Designing a minibinder against a BON domain-containing protein

A lone phenylalanine, set in a loop, stands out in a site built mostly from helices rich in leucine and alanine. The site belongs to the target, a BON domain-containing protein from unclassified Betaproteobacteria, and its partner is a helical minibinder of 89 residues.

Target sequence: MRALILLASILAATSALAQQAATDAPPFPAQPSGDFLALDRNRDGYISRLEAAGDKEIAKRFAYFDIDNDGRLSEREYAMAREDIEKRVLRDSVITARVKAALLAEKGIPSTTISVETYEGRVQLSGFVHSPDIVSRAGRVTANVNGVRTVHNAISVK

Starting binder: SEFSNEELRRFYRENREEIEEIFDALDGLLLGDGDEEENARKYYEKLDELEEKKSSKEFLKFLKIMREVAKNPILREVVRELLREYRSQ

In silico complex, binder last:
């Protein structure tokens, strides 16, 4: 029983990580200096806010990692932003694995028909189940999982 | 998505001993307090041993995932957290 739950969690984590890599999340492979040079188009050793707009995850983090508040990111500040993105991917992958495992453990929930997507602790549930009771229970189970900040319950009854 | 609940339970039942042996080796790899290089060598040796012993398509796919756990730094950290939680219960 317990090893089955760990098995399910590892399989879910692998899938969650592959799904994260397929979005505009940090590109594979991680190449900080090469990626920096690609964004630093005017070759002044910094990334402006306009140059950062080409990468949604960096753009989101621009103001926070512009440590000296000079409107641009140095290579070091960019590397720190990249590290933060990697930490986000790790945390969200763990949360997805925890949610999938919790749904598997809950009696009567068809966990394999429920898709789980996580971003910054925000979990979206989707898929098809046979009753509104299952929709409600899946939402409650998910909301109680460590690291889940919010649940968007988009499961449909068919 | 890859396994129905029934397929996953069946896979576990059919390979229970081997899966538990891998998880014990995973303790050494991810949670061990010894020589990091030696723990990794023992982990890969266990996977190689089981690959020679069992050749079902599903089990070989599982071994490929478990090799990726050792290679991928992010996946390694995710699995370490899951394993730590599992062992603390």
């Amino acid at each position: 029983m317990r090893a089955l739950i760990l098995l399910a969690s590892i399989l879910a984590a692998t899938s969650a990580l592959a799904q994260q890599a397929a979005t505009d999340a940090p590109p594979f492979p991680a190449q900080p200096s090469g990626d920096f040079l690609a964004l630093d188009r005017n070759r002044d050793g910094y990334i402006s806010r306009l140059e950062a707009a080409g990468d949604k995850e960096i753009a989101k983090r621009f103001a926070y990692f512009d440590i000296d508040n000079d409107g641009r990111l140095s290579e070091r500040e960019y590397a720190m932003a990249r590290e933060d993105i990697e930490k986000r991917v790790l945390r969200d992958s763990v949360i997805t694995a925890r949610v999938k495992a919790a749904l598997l453990a809950e009696k009567g929930i068809p966990s394999t028909t429920i898709s789980v997507e996580t971003y910054e602790g925000r979990v979206q549930l989707s898929g098809f189940v046979h009753s509104p009771d299952i929709v409600s229970r899946a939402g409650r189970v998910t909301a109680n999982v460590n690291g889940v900040r919010t649940v968007h319950n988009a499961i449909s009854v068919k | 998505s890859e396994f129905s609940n029934e397929e996953l339970r069946r896979f576990y039942r059919e390979n229970r001993e081997e899966i538990e042996e891998i998880f014990d080796a995973l303790d050494g790899l991810l949670l061990g307090d010894g020589d990091e290089e030696e723990n990794a060598r023992k982990y890969y040796e266990k996977l190689d041993e089981l690959e020679e012993k069992k050749s079902s398509k599903e089990f070989l796919k599982f071994l490929k995932i478990m090799r990726e756990v050792a290679k991928n730094p992010i996946l390694r950290e995710v699995v370490r957290e899951l394993l730590r939680e599992y062992r603390s219960q």

Every structure and outcome here is computed, with a model's prediction standing in for an assay. Each trial makes two substitutions in the binder and is compared with the working design, the best so far. They carry forward only if predicted affinity is higher.

Trial 1. Problem: Phe23, in the binder's first helix, rests against target Ala3, Leu6, Leu7 and Ile10, while binder Leu83 grazes Leu6. What happens with Phe23 to Val and Leu83 to Ser? Solution: Predicted affinity is far lower, and the model cannot place the binder with confidence. Both substitutions remove nonpolar surface. The ring's broad contact makes it the likelier loss, though neither is tested alone.

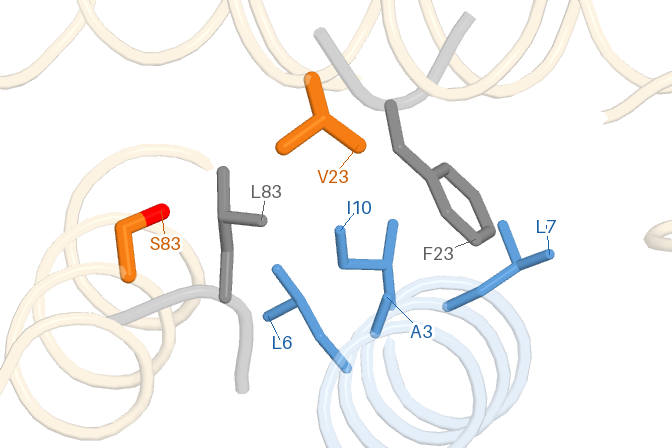
Phe23 to Val and Leu83 to Ser near target Ala3, Leu6, Leu7 and Ile10, with old side chains gray, new ones orange and target residues blue. Here and below, any dashes link polar atoms that lie close in one sampled model; the text goes by what most predictions agree on, which may be fewer bonds.

Trial 2. Problem: Tyr12, in the first helix, lies on target Ala3, Leu4 and Leu7, and Glu85, in the fourth, forms a salt bridge with target Arg98. How do Tyr12 to Met and Glu85 to Asp fare? Solution: The pair is predicted to strengthen binding and enters the working design. Both residues keep their partners, so the contacts do not explain the gain. Flexible methionine may fit the leucines more comfortably.

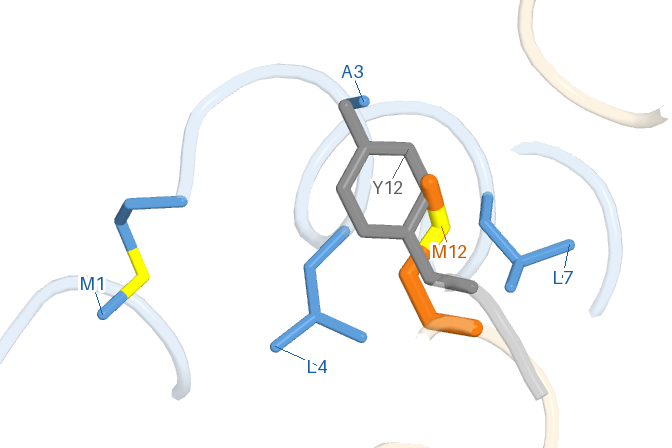
Tyr12 to Met, with target Met1, Ala3, Leu4 and Leu7.

Trial 3. Problem: Asn5, early in the first helix, now hydrogen-bonds to target Thr112, and Gln89, at the binder's tail, brushes target Arg2. What follows from Asn5 to Leu and Gln89 to Asp? Solution: Predicted affinity is lower. The binder shifts, taking Leu5 to target Pro27, Phe28 and Pro29, while Asp89 finds no lasting partner. Leucine's side chain cannot hydrogen-bond, which may favor this different resting place.

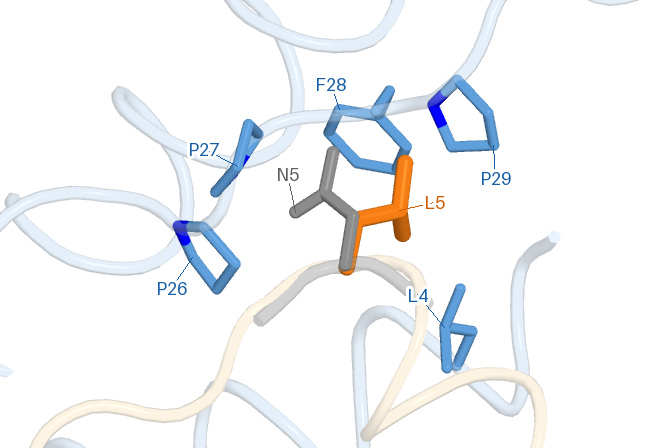
Asn5 to Leu by target Leu4, Pro26, Pro27, Phe28 and Pro29, with the old binder overlaid on the new pose.

Trial 4. Problem: Asn5 has its bonds to target Thr112, and Leu26, in the same helix, just reaches target Ile10. What do Asn5 to Phe and Leu26 to Phe do? Solution: They are predicted to weaken binding. The pose moves again: Phe5 settles on target Leu4 and Glu86, Phe26 makes no consistent contact, and binder Phe23 loses target Ala3 and Leu7. The two shifts suggest that a hydrophobic residue at position 5 unsettles the interface.

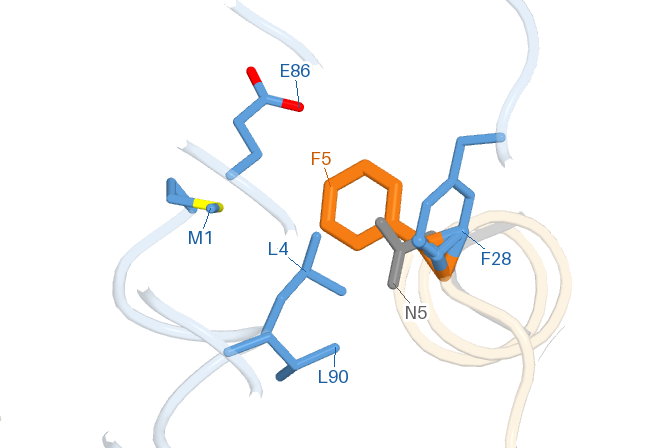
Asn5 to Phe by target Met1, Leu4, Phe28, Glu86 and Leu90, with the old binder overlaid on the new pose.

Trial 5. Problem: Glu20, in the first helix, skims target Ala3, and Val78, in the fourth, nestles against target Leu90, Ser93 and Val94. What comes of Glu20 to Arg and Val78 to Phe? Solution: Predicted affinity is much lower, and no reliable pose emerges. A ring may be too bulky for the space valine fills, although the charge reversal could also contribute.

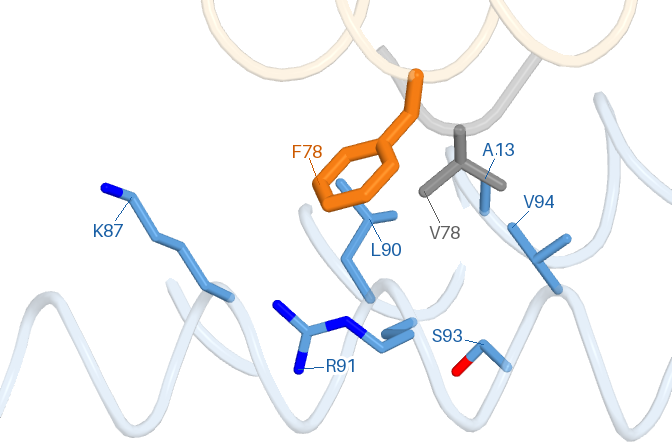
Val78 to Phe, with target Ala13, Lys87, Leu90, Arg91, Ser93 and Val94.

Trial 6. Problem: Asn5 bonds to target Thr112, and Leu82, in the fourth helix, spans target Ser9 and Ala97. Where do Asn5 to Glu and Leu82 to Val lead? Solution: Predicted affinity is about the same, so the working design stands. Glu5 trades the hydrogen bonds for contact with target Leu104, and Val82 keeps only Ser9. Binder Phe62 picks up target Leu11, and such gains may offset the losses.

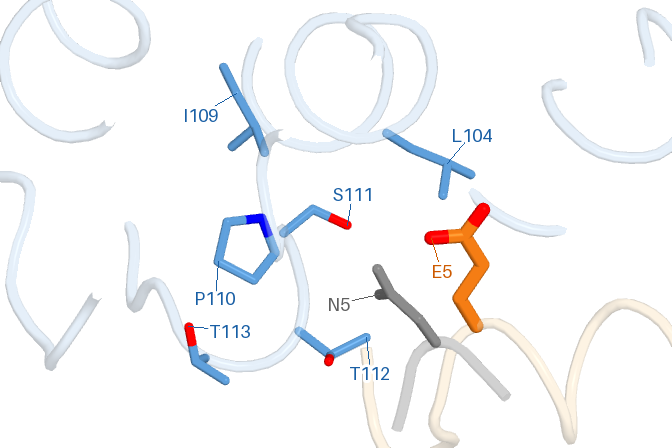
Asn5 to Glu, with target Leu104, Ile109, Pro110, Ser111, Thr112 and Thr113.

Trial 7. Problem: Ile19, in the first helix, lightly touches target Leu7, and Val78 sits on target Leu90, Ser93 and Val94. What is the effect of Ile19 to Val and Val78 to Ile? Solution: Predicted binding is essentially unchanged, and neither is kept. Val19 slips out of contact, while Ile78 holds valine's partners. That spot apparently has room for an extra carbon.

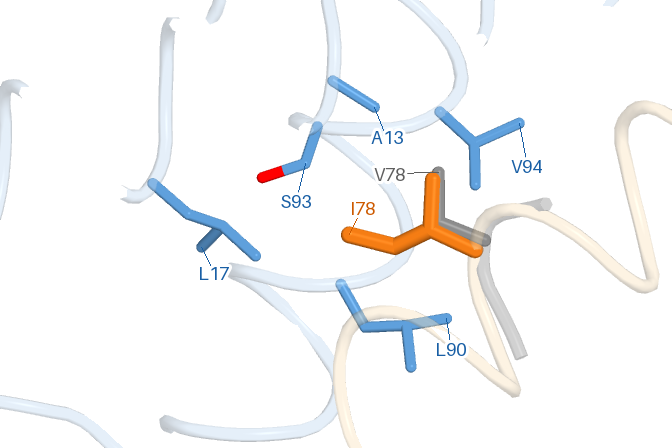
Val78 to Ile, with target Ala13, Leu17, Leu90, Ser93 and Val94.

Trial 8. Problem: Ile74, in the fourth helix, meets target Leu17, Phe28, Glu86 and Leu90, and Leu82 touches target Ser9 and Ala97. What happens with Ile74 to Leu and Leu82 to Val? Solution: Predicted affinity is higher, and both join the working design. Leu74 exchanges Glu86 for target Val89, making its surroundings more uniformly nonpolar, and Val82 again keeps only Ser9. Since Val82 also appears in the neutral trial 6, Leu74 is a plausible but unproven source of the gain.

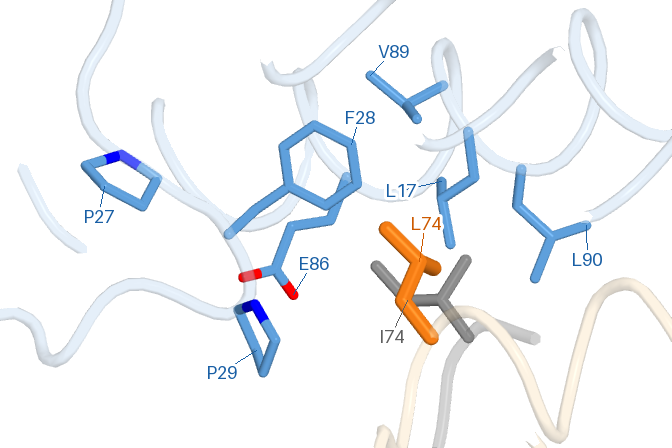
Ile74 to Leu, with target Leu17, Pro27, Phe28, Pro29, Glu86, Val89 and Leu90.

Trial 9. Problem: Asn5 now hydrogen-bonds to target Ile109, Ser111 and Thr112, and Tyr86, late in the fourth helix, leans on target Arg2 and Leu6. How do Asn5 to Asp and Tyr86 to Leu compare? Solution: They are predicted to weaken binding. Asp5 still bonds to Ser111 and Thr112. Leu86 keeps Leu6 but holds Arg2 only through a backbone hydrogen bond. Losing a ring that can lie along arginine may be the cost.

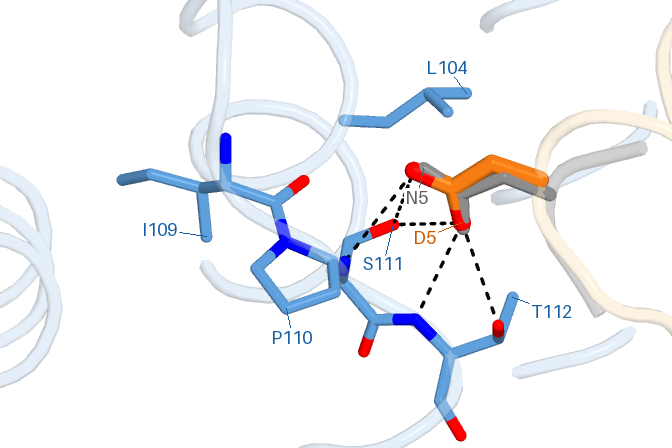
Asn5 to Asp, with target Leu104, Ile109, Pro110, Ser111 and Thr112.

Trial 10. Problem: Leu8, in the first helix, fits against target Leu4, Leu7 and Ala8, and Glu77, in the fourth, against target Leu90. What do Leu8 to Phe and Glu77 to Tyr bring? Solution: Predicted affinity is lower. Both rings keep the old partners, and Phe8 adds target Leu11, but binder Leu74 loses target Leu17 and Val89. The added bulk may disturb packing that already fits.

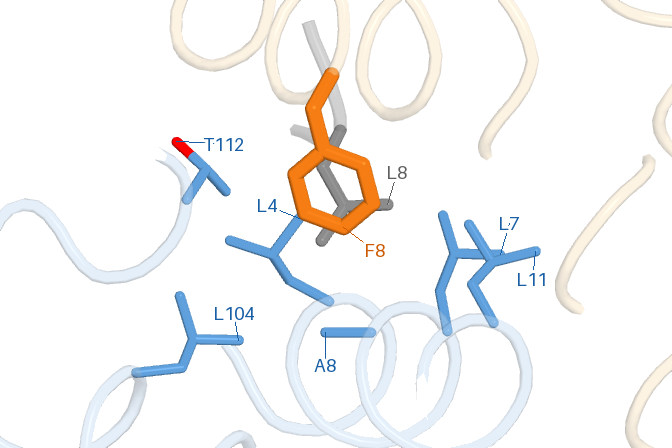
Leu8 to Phe, with target Leu4, Leu7, Ala8, Leu11, Leu104 and Thr112.

Trial 11. Problem: Phe3, in the binder's opening loop, makes a backbone hydrogen bond to target Thr112, and Leu75, in the fourth helix, covers target Thr14 and Leu17. What follows from Phe3 to Leu and Leu75 to Ile? Solution: The pair is predicted to weaken binding sharply. Leu3 has no stable contact, Ile75 loses Leu17, and binder Leu74 leaves target Val89 and Leu90. Isoleucine branches closer to the backbone, which may upset this cluster, though the loop substitution could matter too.

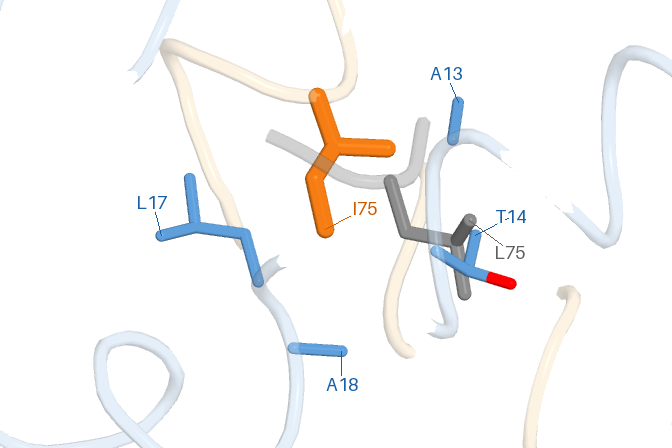
Leu75 to Ile, with target Ala13, Thr14, Leu17 and Ala18.

Trial 12. Problem: Ser4, in the opening loop, grazes target Thr112, and Tyr86 rests on target Arg2 and Leu6. What comes of Ser4 to Thr and Tyr86 to Gly? Solution: Predicted affinity is far lower. The pose shifts, Thr4 loses touch with the target, and Gly86 offers only a backbone hydrogen bond to Arg2. Glycine leaves nothing to cover Leu6 and may also loosen the helix.

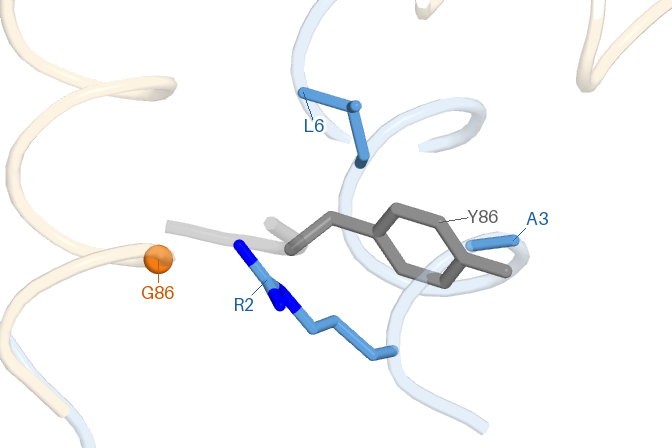
Tyr86 to Gly, with target Arg2, Ala3 and Leu6.

Trial 13. Problem: Leu74 sits among target Leu17, Phe28, Val89 and Leu90, and Tyr86 against target Arg2 and Leu6. How do Leu74 to Arg and Tyr86 to Leu fare? Solution: They are predicted to weaken binding greatly. Arg74 abandons the nonpolar cluster for a salt bridge with target Glu86, while Leu86 touches target Arg2, Ile5 and Leu6. The drop is milder in trial 9, which shares Leu86, suggesting that the bridge poorly replaces the lost packing.

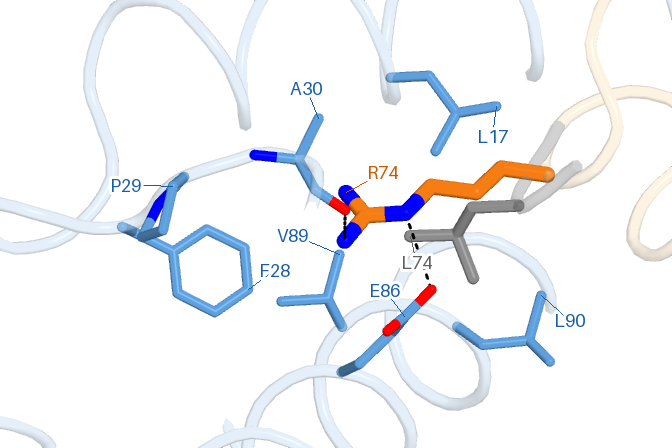
Leu74 to Arg, with target Leu17, Phe28, Pro29, Ala30, Glu86, Val89 and Leu90.

Trial 14. Problem: Val78 contacts target Ala13, Leu90, Ser93 and Val94, and Tyr86 contacts target Arg2 and Leu6. What is the effect of Val78 to Ala and Tyr86 to Phe? Solution: Predicted affinity is lower. Phe86 retains tyrosine's partners, but Ala78 only brushes target Leu17, Leu90 and Val94. An underfilled space at position 78 is the likelier cause, though the missing hydroxyl may count.

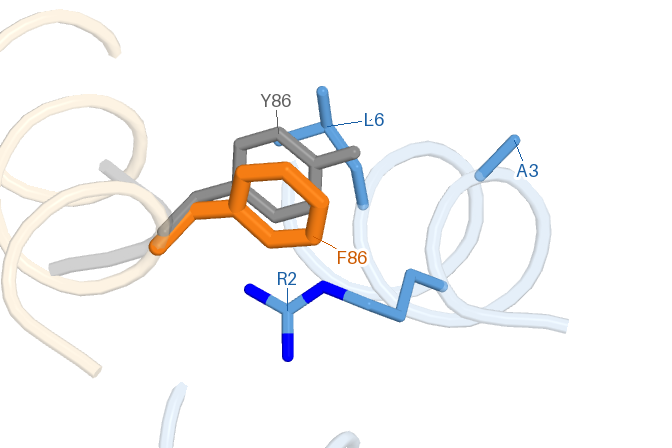
Tyr86 to Phe, with target Arg2, Ala3 and Leu6.

Trial 15. Problem: Asn5 bonds to target Ile109, Ser111 and Thr112, while Tyr44, in the second helix, has no regular contact with the target. What happens with Asn5 to Glu and Tyr44 to Asn? Solution: Predicted affinity is higher, and both are kept. Glu5 again gives up the hydrogen bonds to rest on target Leu104, and Asn44 stays out of the interface. The contacts leave the gain unexplained, and neither substitution can claim it alone.

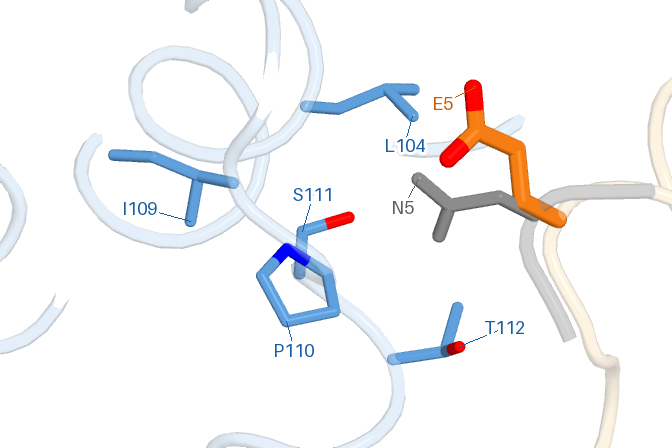
Asn5 to Glu, with target Leu104, Ile109, Pro110, Ser111 and Thr112.

The design from trial 15 is the best overall, with a confidently modelled interface and predicted affinity far higher than at the start. It carries Asn5 to Glu, Tyr12 to Met, Tyr44 to Asn, Ile74 to Leu, Leu82 to Val and Glu85 to Asp.

Final binder: SEFSEEELRRFMRENREEIEEIFDALDGLLLGDGDEEENARKYNEKLDELEEKKSSKEFLKFLKIMREVAKNPLLREVVREVLRDYRSQ

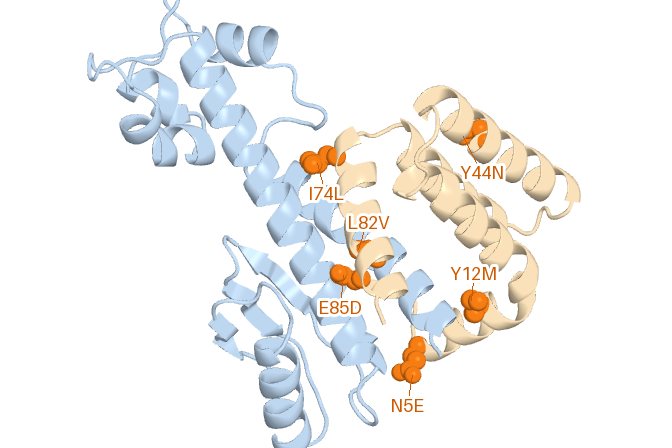
The whole final complex, with the target pale blue, the binder pale orange and side chains that differ from the start as orange spheres.

What does this target want from a binder? Because the substitutions come in pairs, each preference is an inference, but the predictions favor closely fitted nonpolar side chains on two patches. Binder Leu8, Met12, Phe23 and Phe62 cover the target's first helix from Ala3 to Leu11. Leucines at binder positions 74 and 75, with valine or isoleucine at 78, fill the region around target Leu17, Phe28, Leu90 and Val94. At the edges, the predictions favor an acid at binder position 85 facing target Arg98, tyrosine at 86 against target Arg2 and Leu6, and glutamate at 5 beside target Leu104. They argue against shrinking the binder's Phe23 or Tyr86, and against a hydrophobic residue at 5, added rings at 8 and 77, arginine at 74, isoleucine at 75, or a side chain at 78 as small as alanine or as large as phenylalanine.